# Shaping an Antibody Fv Against Trichuris Glutaredoxin-1

The starting design is an antibody Fv that sits against a patch of helices and adjoining loops on Glutaredoxin-1 from Trichuris. All structures and effects on binding described here come from computed models of the complex, not from measurements.

Target sequence: MSDAMSFVKKLISSKKVVVFTKRSCPYCANVVKVLSFYDLPEDNFEVIDLEDRPDYDAIMGSLKELTGARTVPRVFINEKSIGGSTDLDKIHKSGELGRMLEDLGLTS

Starting design: VH: EVKLQESGGGLVQPGGSLKLSCATSGFTFSRRAMYWVRQTPEKRLEWVAYINSNGLATYYPDTVKGRFTISRDNAKNTLYLQMSRLKSEDTAMYYCARPEYLNVLVYWGQGTTVTVSS VL: DIVLTQSPSSLSASLGDTITITCHASQNIYIFLSWYQQKPGNIPKLLIYKISNLHTGVPSRFSGSGSGTGFTLTISSLQPEDIATYYCQQNLETEGTFGGGTKLEIK

Modelled complex:
Amino acid sequence: MSDAMSFVKKLISSKKVVVFTKRSCPYCANVVKVLSFYDLPEDNFEVIDLEDRPDYDAIMGSLKELTGARTVPRVFINEKSIGGSTDLDKIHKSGELGRMLEDLGLTS
Amino acid sequence: EVKLQESGGGLVQPGGSLKLSCATSGFTFSRRAMYWVRQTPEKRLEWVAYINSNGLATYYPDTVKGRFTISRDNAKNTLYLQMSRLKSEDTAMYYCARPEYLNVLVYWGQGTTVTVSS
Amino acid sequence: DIVLTQSPSSLSASLGDTITITCHASQNIYIFLSWYQQKPGNIPKLLIYKISNLHTGVPSRFSGSGSGTGFTLTISSLQPEDIATYYCQQNLETEGTFGGGTKLEIK
Repeated sequence: MSDAMSFVKKLISSKKVVVFTKRSCPYCANVVKVLSFYDLPEDNFEVIDLEDRPDYDAIMGSLKELTGARTVPRVFINEKSIGGSTDLDKIHKSGELGRMLEDLGLTS
Repeated sequence: EVKLQESGGGLVQPGGSLKLSCATSGFTFSRRAMYWVRQTPEKRLEWVAYINSNGLATYYPDTVKGRFTISRDNAKNTLYLQMSRLKSEDTAMYYCARPEYLNVLVYWGQGTTVTVSS
Repeated sequence: DIVLTQSPSSLSASLGDTITITCHASQNIYIFLSWYQQKPGNIPKLLIYKISNLHTGVPSRFSGSGSGTGFTLTISSLQPEDIATYYCQQNLETEGTFGGGTKLEIK
């Protein structure tokens, strides 16, 4: 397992909700805003900022291998790939995201 | 018991500034998002500002963006609203509120009145 | 911005009546519709969230329905304590907007 793959897998398992982002990315800002709607506990939610990392291409290659997509944002909930901004929006609007987070004990 | 108490309202001239405070108790303030909501003399309710639990995400409607700044001091359990370049249309009762699941506003303070008049 | 239009702006009804108040959204707001009651001289109080879920302590004579862009608050068996202004709110995003309010009077 590459250093990048090992790092990515460790991050995905580190908290219940993990998002790989770049702070300059508008779609990433949207994902953070949607998740902020639920005001998740800080110890269960991590935003990984990949902006300016020298290992960015290796990390995105690992994310492509895991999820099929090489773009940010990449959203994981309970170690499962949710997808990007459009995928998260869809399950938010349907009520499914709220139900997922509630089942994990993450809503107030 | 959840308690929210606003203060700092008063009479101010157009173009002036005012800082509102909301003292909180009865819950872990640092783990909760907060809103400011105002009620105009015409009885319209308008959200004014949002801040997440750690203070890193803030949102405003266009009507106040660039003029109002929401902030919090989690060590003091206090929410703030810094208002500047005030206009007559900012005259309202200002409430702090704590959202619950789905950002529904369950807990409201008693409000503090801001009057912007020459 | 999502605009909520309430109808009627005011209404007068008799004790024991059933009344309805409507809220129309300028776009689909899915499940994210709440209703608040504000009695004269009081702060707003949550009645209903997620279209039809009664908040704790709210009498069962209150009910909510709707989907998409059209929503209804129904109050059956009107009581004297129901004199209030009622507001809808959309919560699709953190930027929750309110309807203009419906003032209910009991004659």

Numbering runs sequentially along each chain, without an antibody numbering scheme. Binder residues carry the label VH or VL, and all others belong to the target.

Target Phe37 lies amid VH Leu102, VH Asn103, VL Phe32 and VL Thr94. On one side, VH Ala33 and VH Ser53 hold the target's loop residue Asp39. On the other, VL meets helical His92 and Lys93, while VL Glu95 forms a salt bridge with Lys33. This design is the first baseline.

## 1. VH Asn54Val and VL Leu92Ser

VH Asn54 grazes target Glu42, and VL Leu92 hydrogen-bonds through its backbone to His92. This candidate is predicted to bind less tightly than the baseline. It has no reliable pose, so contacts cannot show which change is responsible.

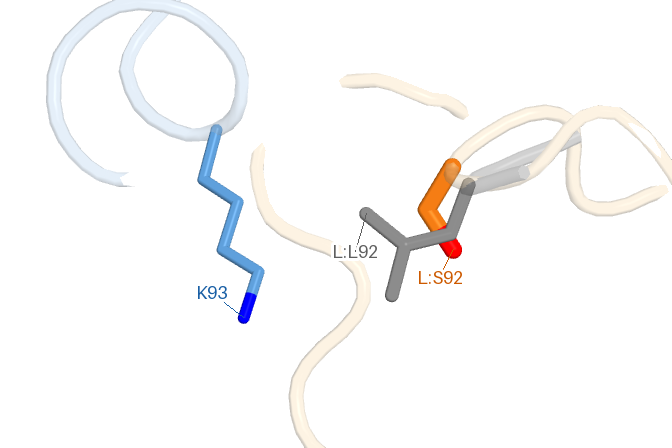
VL Leu92Ser is shown near target Lys93, with the old side chain gray, the new one orange and the target residue blue. These views use one predicted model apiece and draw its polar contacts as dashes; the text follows the consensus of the predictions, so the two can differ.

## 2. VH Asn52His, VH Leu102Arg and VL Tyr30Asp

VH Asn52 brushes target Asp39, VH Leu102 rests against Phe37, and VL Tyr30 lies along Lys93. Together, the substitutions reduce predicted affinity. The new placement is uncertain. A charge beside the Phe37 ring may be costly, but that change is not tested alone.

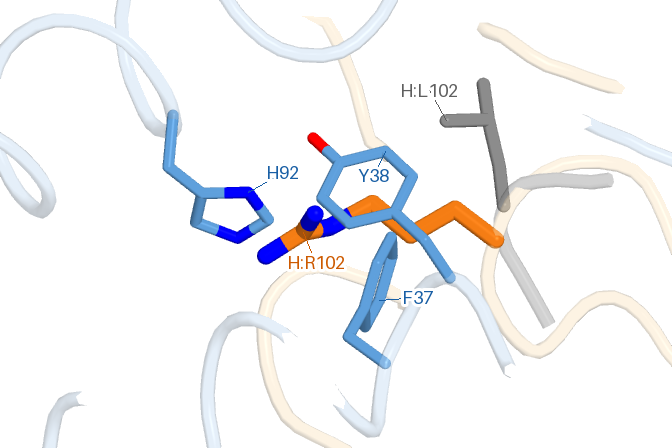
VH Leu102Arg is overlaid on the earlier pose, beside target Phe37, Tyr38 and His92.

## 3. VH Tyr59Trp and VH Asn103Met

VH Tyr59 leans on target Lys33, while VH Asn103 touches Phe37 and hydrogen-bonds to its backbone. What the pair does is reduce modelled binding. No dependable pose emerges. Methionine lacks asparagine's hydrogen-bonding amide and tryptophan needs more room than tyrosine, so either could contribute.

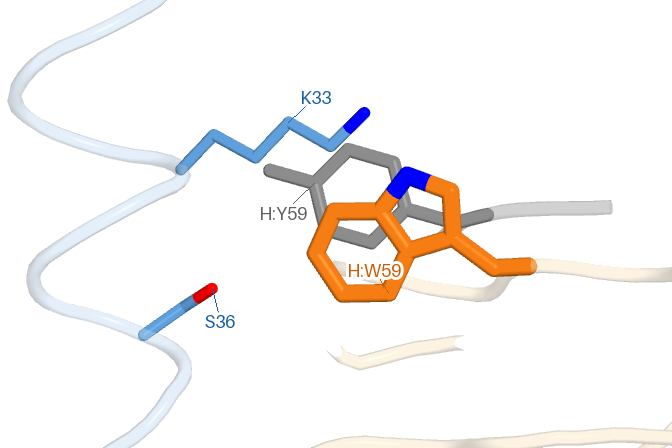
VH Tyr59Trp appears with target Lys33 and Ser36.

## 4. VH Ala33Pro, VH Ser53Lys and VH Tyr101Phe

The VH Ala33 backbone and VH Ser53 hydrogen-bond to target Asp39, and VH Tyr101 sits against Thr107. The affinity prediction is a decline from the baseline. The pose is unresolved, although proline has no backbone NH to donate and lysine is much longer than serine, so the hold on Asp39 may suffer.

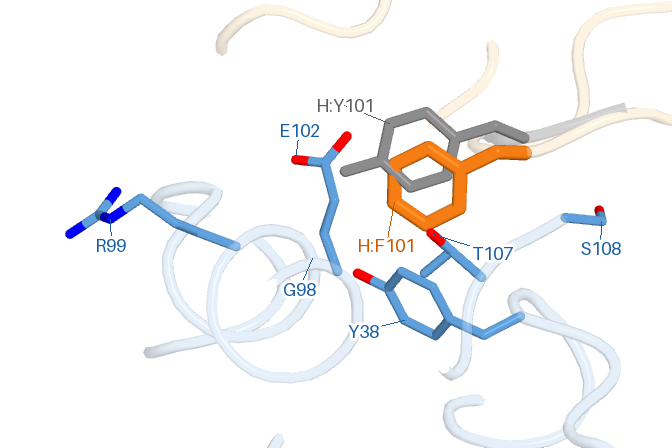
VH Tyr101Phe is superimposed on the earlier pose, near target Tyr38, Glu102, Thr107 and Ser108.

## 5. VH Tyr50Arg

VH Tyr50, in CDR-H2, hydrogen-bonds to the backbone of target Ser36. The complex with this candidate is predicted to be tighter than the baseline complex.

Arginine bonds to the backbones of both Ser36 and Phe37, and VH Tyr59 now rests against Ser36 and hydrogen-bonds to it. The guanidinium group probably suits this site because it can span neighboring carbonyls near the end of a helix. The change is carried forward.

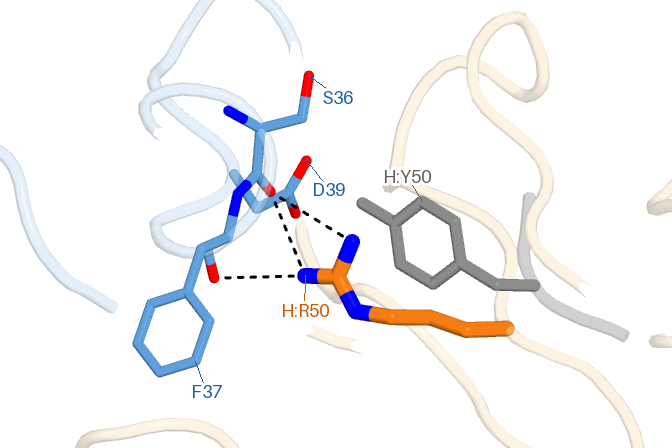
VH Tyr50Arg is shown with target Ser36, Phe37 and Asp39.

## 6. VH Ala57Val

VH Ala57 makes only glancing contact with target Ser36. The substitution lowers computed affinity. Valine engages Ser36 no better, and VH Arg32 loses its packing against Ser108. The branched side chain may shift the fit without adding useful contact, so alanine stays.

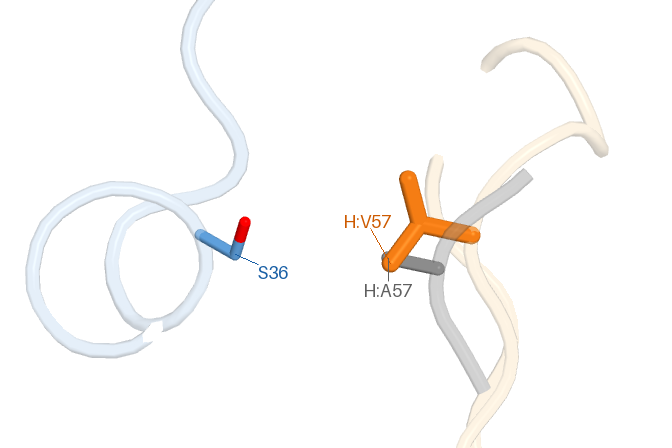
VH Ala57Val appears beside target Ser36.

## 7. VH Tyr59Gly and VL Asn91Gln

VH Tyr59 covers target Lys33 and Ser36 and hydrogen-bonds to the latter, whereas VL Asn91 scarcely reaches Phe37. The predicted effect is a sharp reduction in binding. The candidate cannot be placed reliably. Removing the tyrosine side chain is a plausible cause, though the VL change may share the cost.

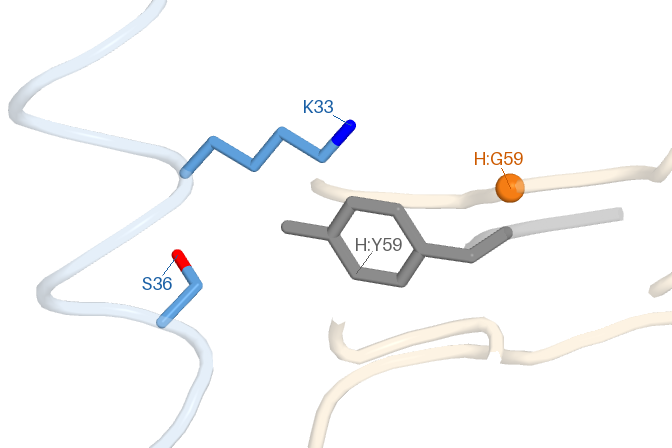
VH Tyr59Gly is shown with target Lys33 and Ser36.

## 8. VH Ala33Arg and VL Thr94Leu

VH Ala33 meets target Asp39 through packing and a backbone hydrogen bond, and VL Thr94 touches Phe37. The affinity prediction is an improvement over the baseline.

VH Arg33 keeps the Asp39 contacts and adds a hydrogen bond to Ser108, while VL Leu94 stays against Phe37. VH Arg50 gains packing on Phe37 and VH Asn52 bonds to Ser36, although VH Arg32 and VL Phe32 lose their packing on Ser108 and Phe37, respectively. Arginine's reach and leucine's larger nonpolar surface may both help. Both changes enter the baseline.

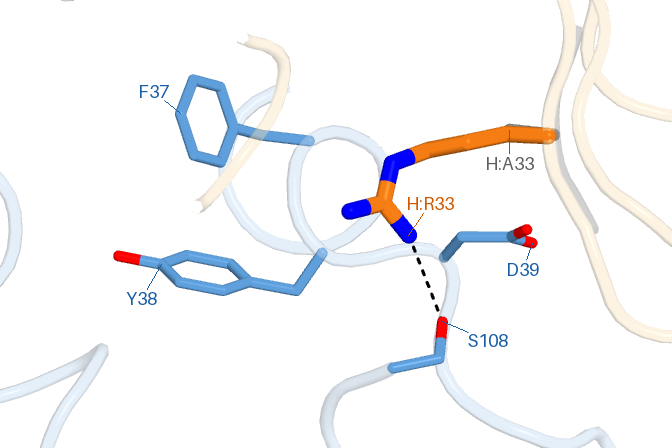
VH Ala33Arg appears with target Phe37, Tyr38, Asp39 and Ser108.

## 9. VH Arg32Lys, VL Ile31Glu and VL Glu93Tyr

In the current baseline, VH Arg32 hydrogen-bonds to target Ser108, VL Ile31 has no consistent partner, and VL Glu93 grazes Phe37. This candidate is predicted to bind more tightly than the baseline.

VL Tyr93 nestles against Val34, Asp89 and His92 and hydrogen-bonds to Asp89, while VL Phe32 regains Phe37. VH Lys32 only brushes the target, and VL Glu31 makes no lasting contact. The tyrosine, bridging separate helical segments, is the likeliest contributor, but its effect is not isolated. All three changes are kept.

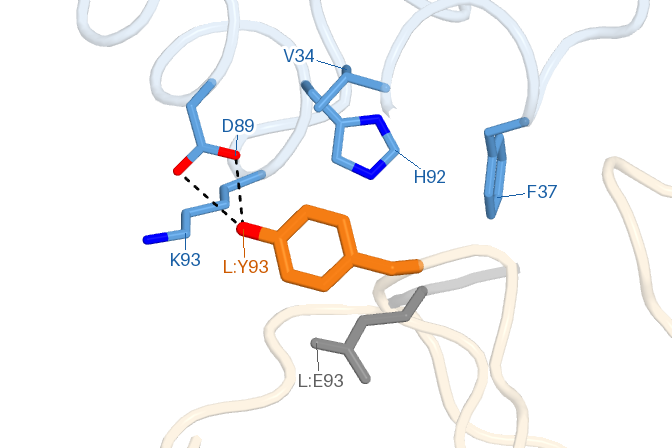
VL Glu93Tyr is shown among target Val34, Phe37, Asp89, His92 and Lys93.

## 10. VL Tyr93Met

VL Tyr93, in CDR-L3, occupies the site formed by target Val34, Asp89 and His92. The substitution greatly reduces predicted affinity and leaves no trustworthy pose. Hydrophobic bulk alone appears insufficient here, since flexible methionine supplies neither a flat ring nor a hydroxyl for Asp89.

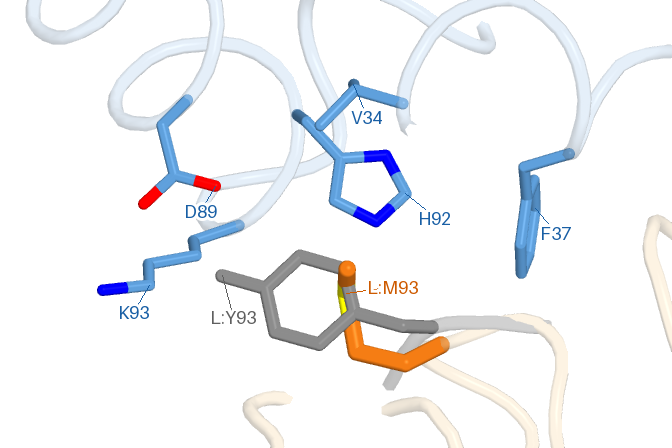
VL Tyr93Met is overlaid on the earlier pose, with target Val34, Phe37, Asp89, His92 and Lys93.

## 11. VH Asn54Tyr, VH Asn103Lys and VL Tyr93Glu

All three original residues form hydrogen bonds in the baseline: VH Asn54 to target Glu42, VH Asn103 to the Phe37 backbone, and VL Tyr93 to Asp89. What these changes do is cut modelled binding severely. With no settled pose, the cause is uncertain, but those bonds are all at risk, and glutamate could repel Asp89.

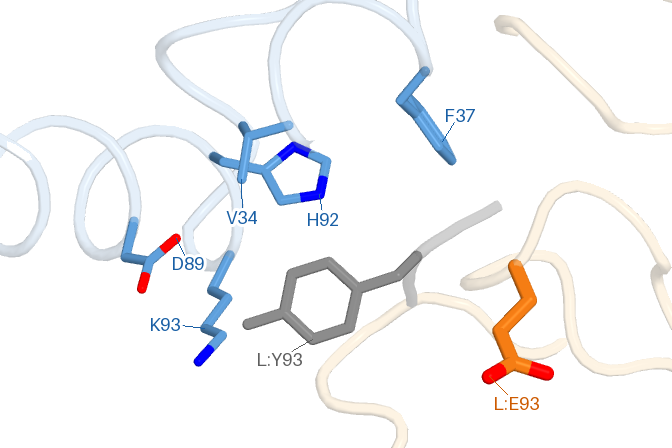
VL Tyr93Glu appears among target Val34, Phe37, Asp89, His92 and Lys93.

## 12. VH Arg33His, VH Asn54Asp and VH Leu56His

VH Arg33 engages target Asp39 and Ser108, VH Asn54 bonds to Glu42, and VH Leu56 skims that same glutamate. Computed affinity shows a decline from the baseline.

The Fv adopts another pose, with VH His56 against Phe7 and Lys10 and the other new residues making only faint contact. Removing a positive charge near Asp39 while adding a negative one near Glu42 may disfavor the original, acidic site.

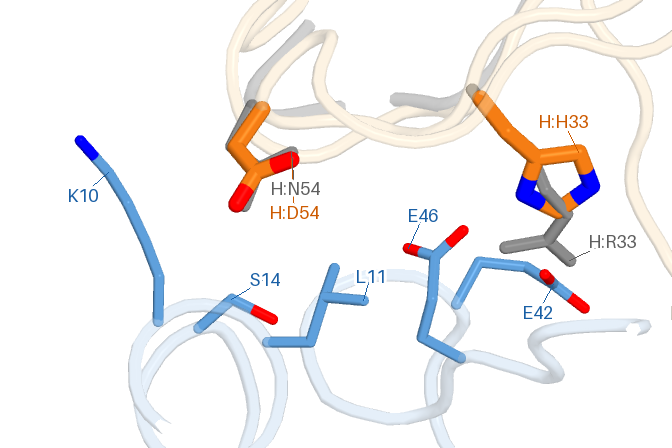
VH Arg33His and VH Asn54Asp are shown near target Lys10, Leu11, Ser14, Glu42 and Glu46, with the old binder overlaid on the new pose.

## 13. VH Ser53Asp

VH Ser53 hydrogen-bonds to target Asp39 through its backbone and side chain. This candidate is predicted to bind about as tightly as the baseline.

Its pose differs, however, and VH Asp53 forms a salt bridge with Lys15. Repulsion from Asp39 may drive the move, so the similar outcome does not show that aspartate fits the original site. The baseline keeps serine.

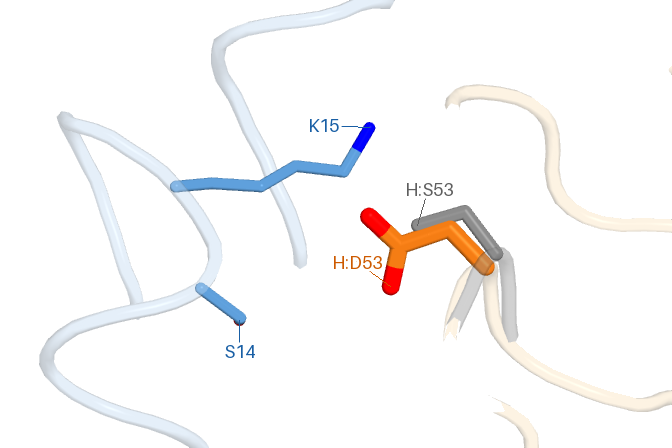
VH Ser53Asp is shown near target Ser14 and Lys15, with the old binder overlaid on the new pose.

## 14. VH Arg50Tyr, VH Leu102Gln and VL Tyr93Glu

VH Arg50 bonds to the target backbone at Ser36 and Phe37. VH Leu102 contacts Phe37, Tyr38 and Thr107, and VL Tyr93 contacts Val34, Asp89 and His92. The substitutions strongly reduce expected affinity.

VH Tyr50 keeps only the Ser36 bond, VH Gln102 loses Thr107, and VL Glu93 merely brushes Phe37. VH Asn52 also releases Ser36 and Asp39, although VL Glu95 gains packing against Lys33. The decline probably reflects this combined thinning of the interface.

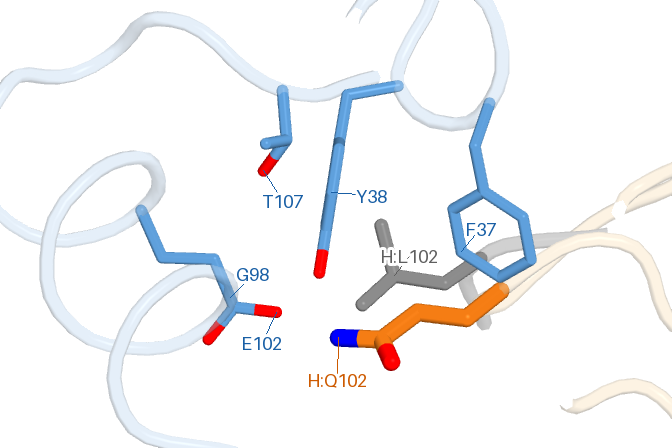
VH Leu102Gln appears with target Phe37, Tyr38, Gly98, Glu102 and Thr107.

## 15. VH Arg50Tyr, VL Leu94Ile and VL Gly96Ser

VH Arg50 holds the target backbone at Ser36 and Phe37, VL Leu94 lies across Lys33, Ser36 and Phe37, and VL Gly96 has no stable contact. The net effect is to leave predicted binding about as it was.

VH Tyr50 bonds only to Ser36, VL Ile94 loses Lys33, and VL Ser96 finds no partner. VH Asn52 again loses its contacts, but VH Arg33 picks up the Phe37 backbone. That bond may compensate, suggesting that arginine's advantage at VH position 50 depends on its neighbors. The baseline is unchanged.

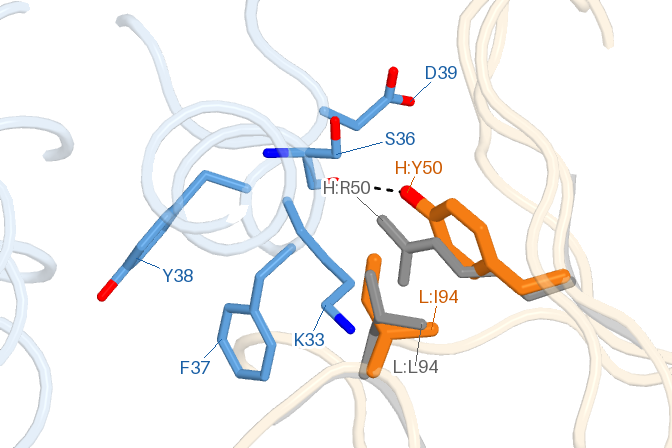
VL Leu94Ile and VH Arg50Tyr are shown with target Lys33, Ser36, Phe37, Tyr38 and Asp39.

## 16. VH Asn103Tyr

VH Asn103, in CDR-H3, fits against target Phe37 and bonds to its backbone. The affinity prediction is a steep decline from the baseline. The Fv moves to a different pose, where the tyrosine only grazes Val47. A large ring probably cannot fit where the compact amide reaches the backbone.

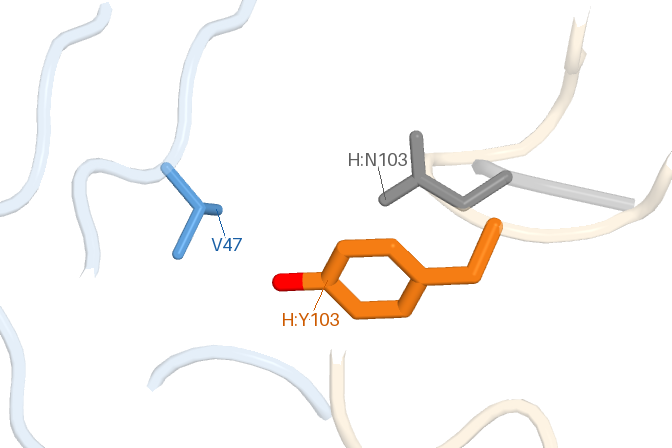
VH Asn103Tyr is shown near target Val47, with the old binder overlaid on the new pose.

## 17. VH Ser53Gly and VL Leu92Thr

VH Ser53 hydrogen-bonds to target Asp39, and the VL Leu92 backbone bonds to His92. The complex with this candidate is predicted to be far weaker than the baseline complex.

VL Thr92 preserves its bond, but VH Gly53 hardly reaches Asp39. VH Arg33 trades its backbone bond to Asp39 for a bond to the Tyr38 backbone, and VH Asn52 releases Ser36. Losing the serine hydroxyl may unsettle this polar network, though a cost from threonine cannot be excluded.

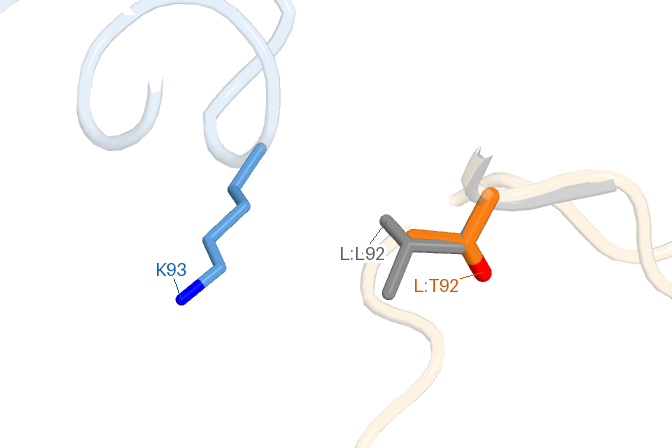
VL Leu92Thr appears beside target Lys93.

## 18. VH Leu102Ile

VH Leu102 rests against target Phe37, Tyr38 and Thr107. The substitution is roughly neutral for predicted affinity.

Isoleucine retains the aromatic partners but loses Thr107, while VH Tyr59 slips off Lys33 and VL Leu94 off Ser36. Nonpolar cover for the rings seems to matter more than these outer contacts. Leucine remains in the baseline.

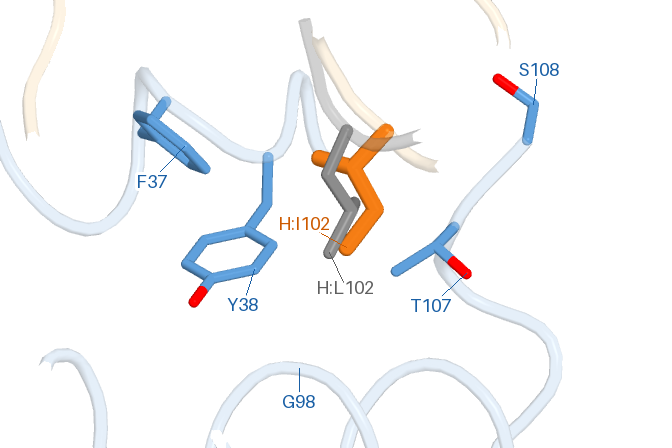
VH Leu102Ile is shown with target Phe37, Tyr38, Gly98, Thr107 and Ser108.

## The resulting design

Candidate 9 is the best overall, with a confidently modelled interface and much stronger predicted binding than the starting design. It carries VH Arg32Lys, VH Ala33Arg, VH Tyr50Arg, VL Ile31Glu, VL Glu93Tyr and VL Thr94Leu.

Final design: VH: EVKLQESGGGLVQPGGSLKLSCATSGFTFSRKRMYWVRQTPEKRLEWVARINSNGLATYYPDTVKGRFTISRDNAKNTLYLQMSRLKSEDTAMYYCARPEYLNVLVYWGQGTTVTVSS VL: DIVLTQSPSSLSASLGDTITITCHASQNIYEFLSWYQQKPGNIPKLLIYKISNLHTGVPSRFSGSGSGTGFTLTISSLQPEDIATYYCQQNLYLEGTFGGGTKLEIK

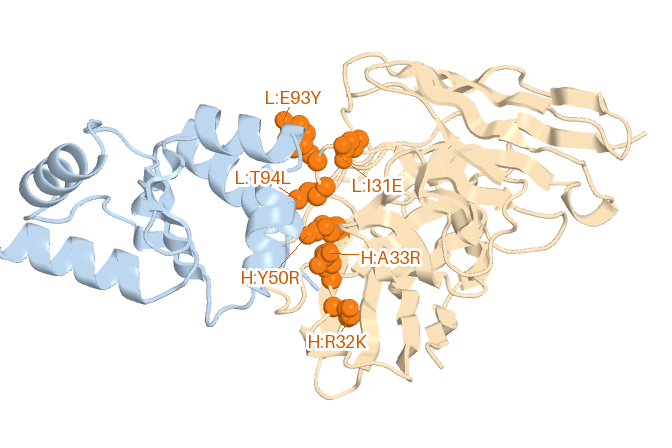
The final complex shows the target in pale blue and the binder in pale orange, with side chains that differ from the start as orange spheres.

## What this target wants from a binder

The predictions favor nonpolar side chains around target Phe37, supplied by VL Phe32 and by leucine or isoleucine at VH position 102 and VL position 94. The nearby target backbone calls for hydrogen-bond donors: compact VH Asn103, and VH Arg50, whose benefit appears to depend on context. At Val34, Asp89 and His92, the models favor the ring and hydroxyl of VL Tyr93.

The acidic loop bearing Asp39 and Glu42 is met by donors from VH Arg33, VH Ser53 and VH Asn54. VH Asn52 and VH Tyr59 bond to Ser36, VL Glu95 pairs with Lys33, VL Tyr30 covers Lys93, and the VL Leu92 backbone holds His92.

Single changes argue most strongly against methionine at VL position 93 and tyrosine at VH position 103, and also against valine at VH position 57. Combined changes suggest, less certainly, avoiding glycine at VH positions 53 and 59, polar or charged residues at VH position 102, and glutamate at VL position 93. Candidates with aspartate at VH position 53 or 54 move to another pose, so the predictions favor small, neutral hydrogen-bond donors there to hold this site.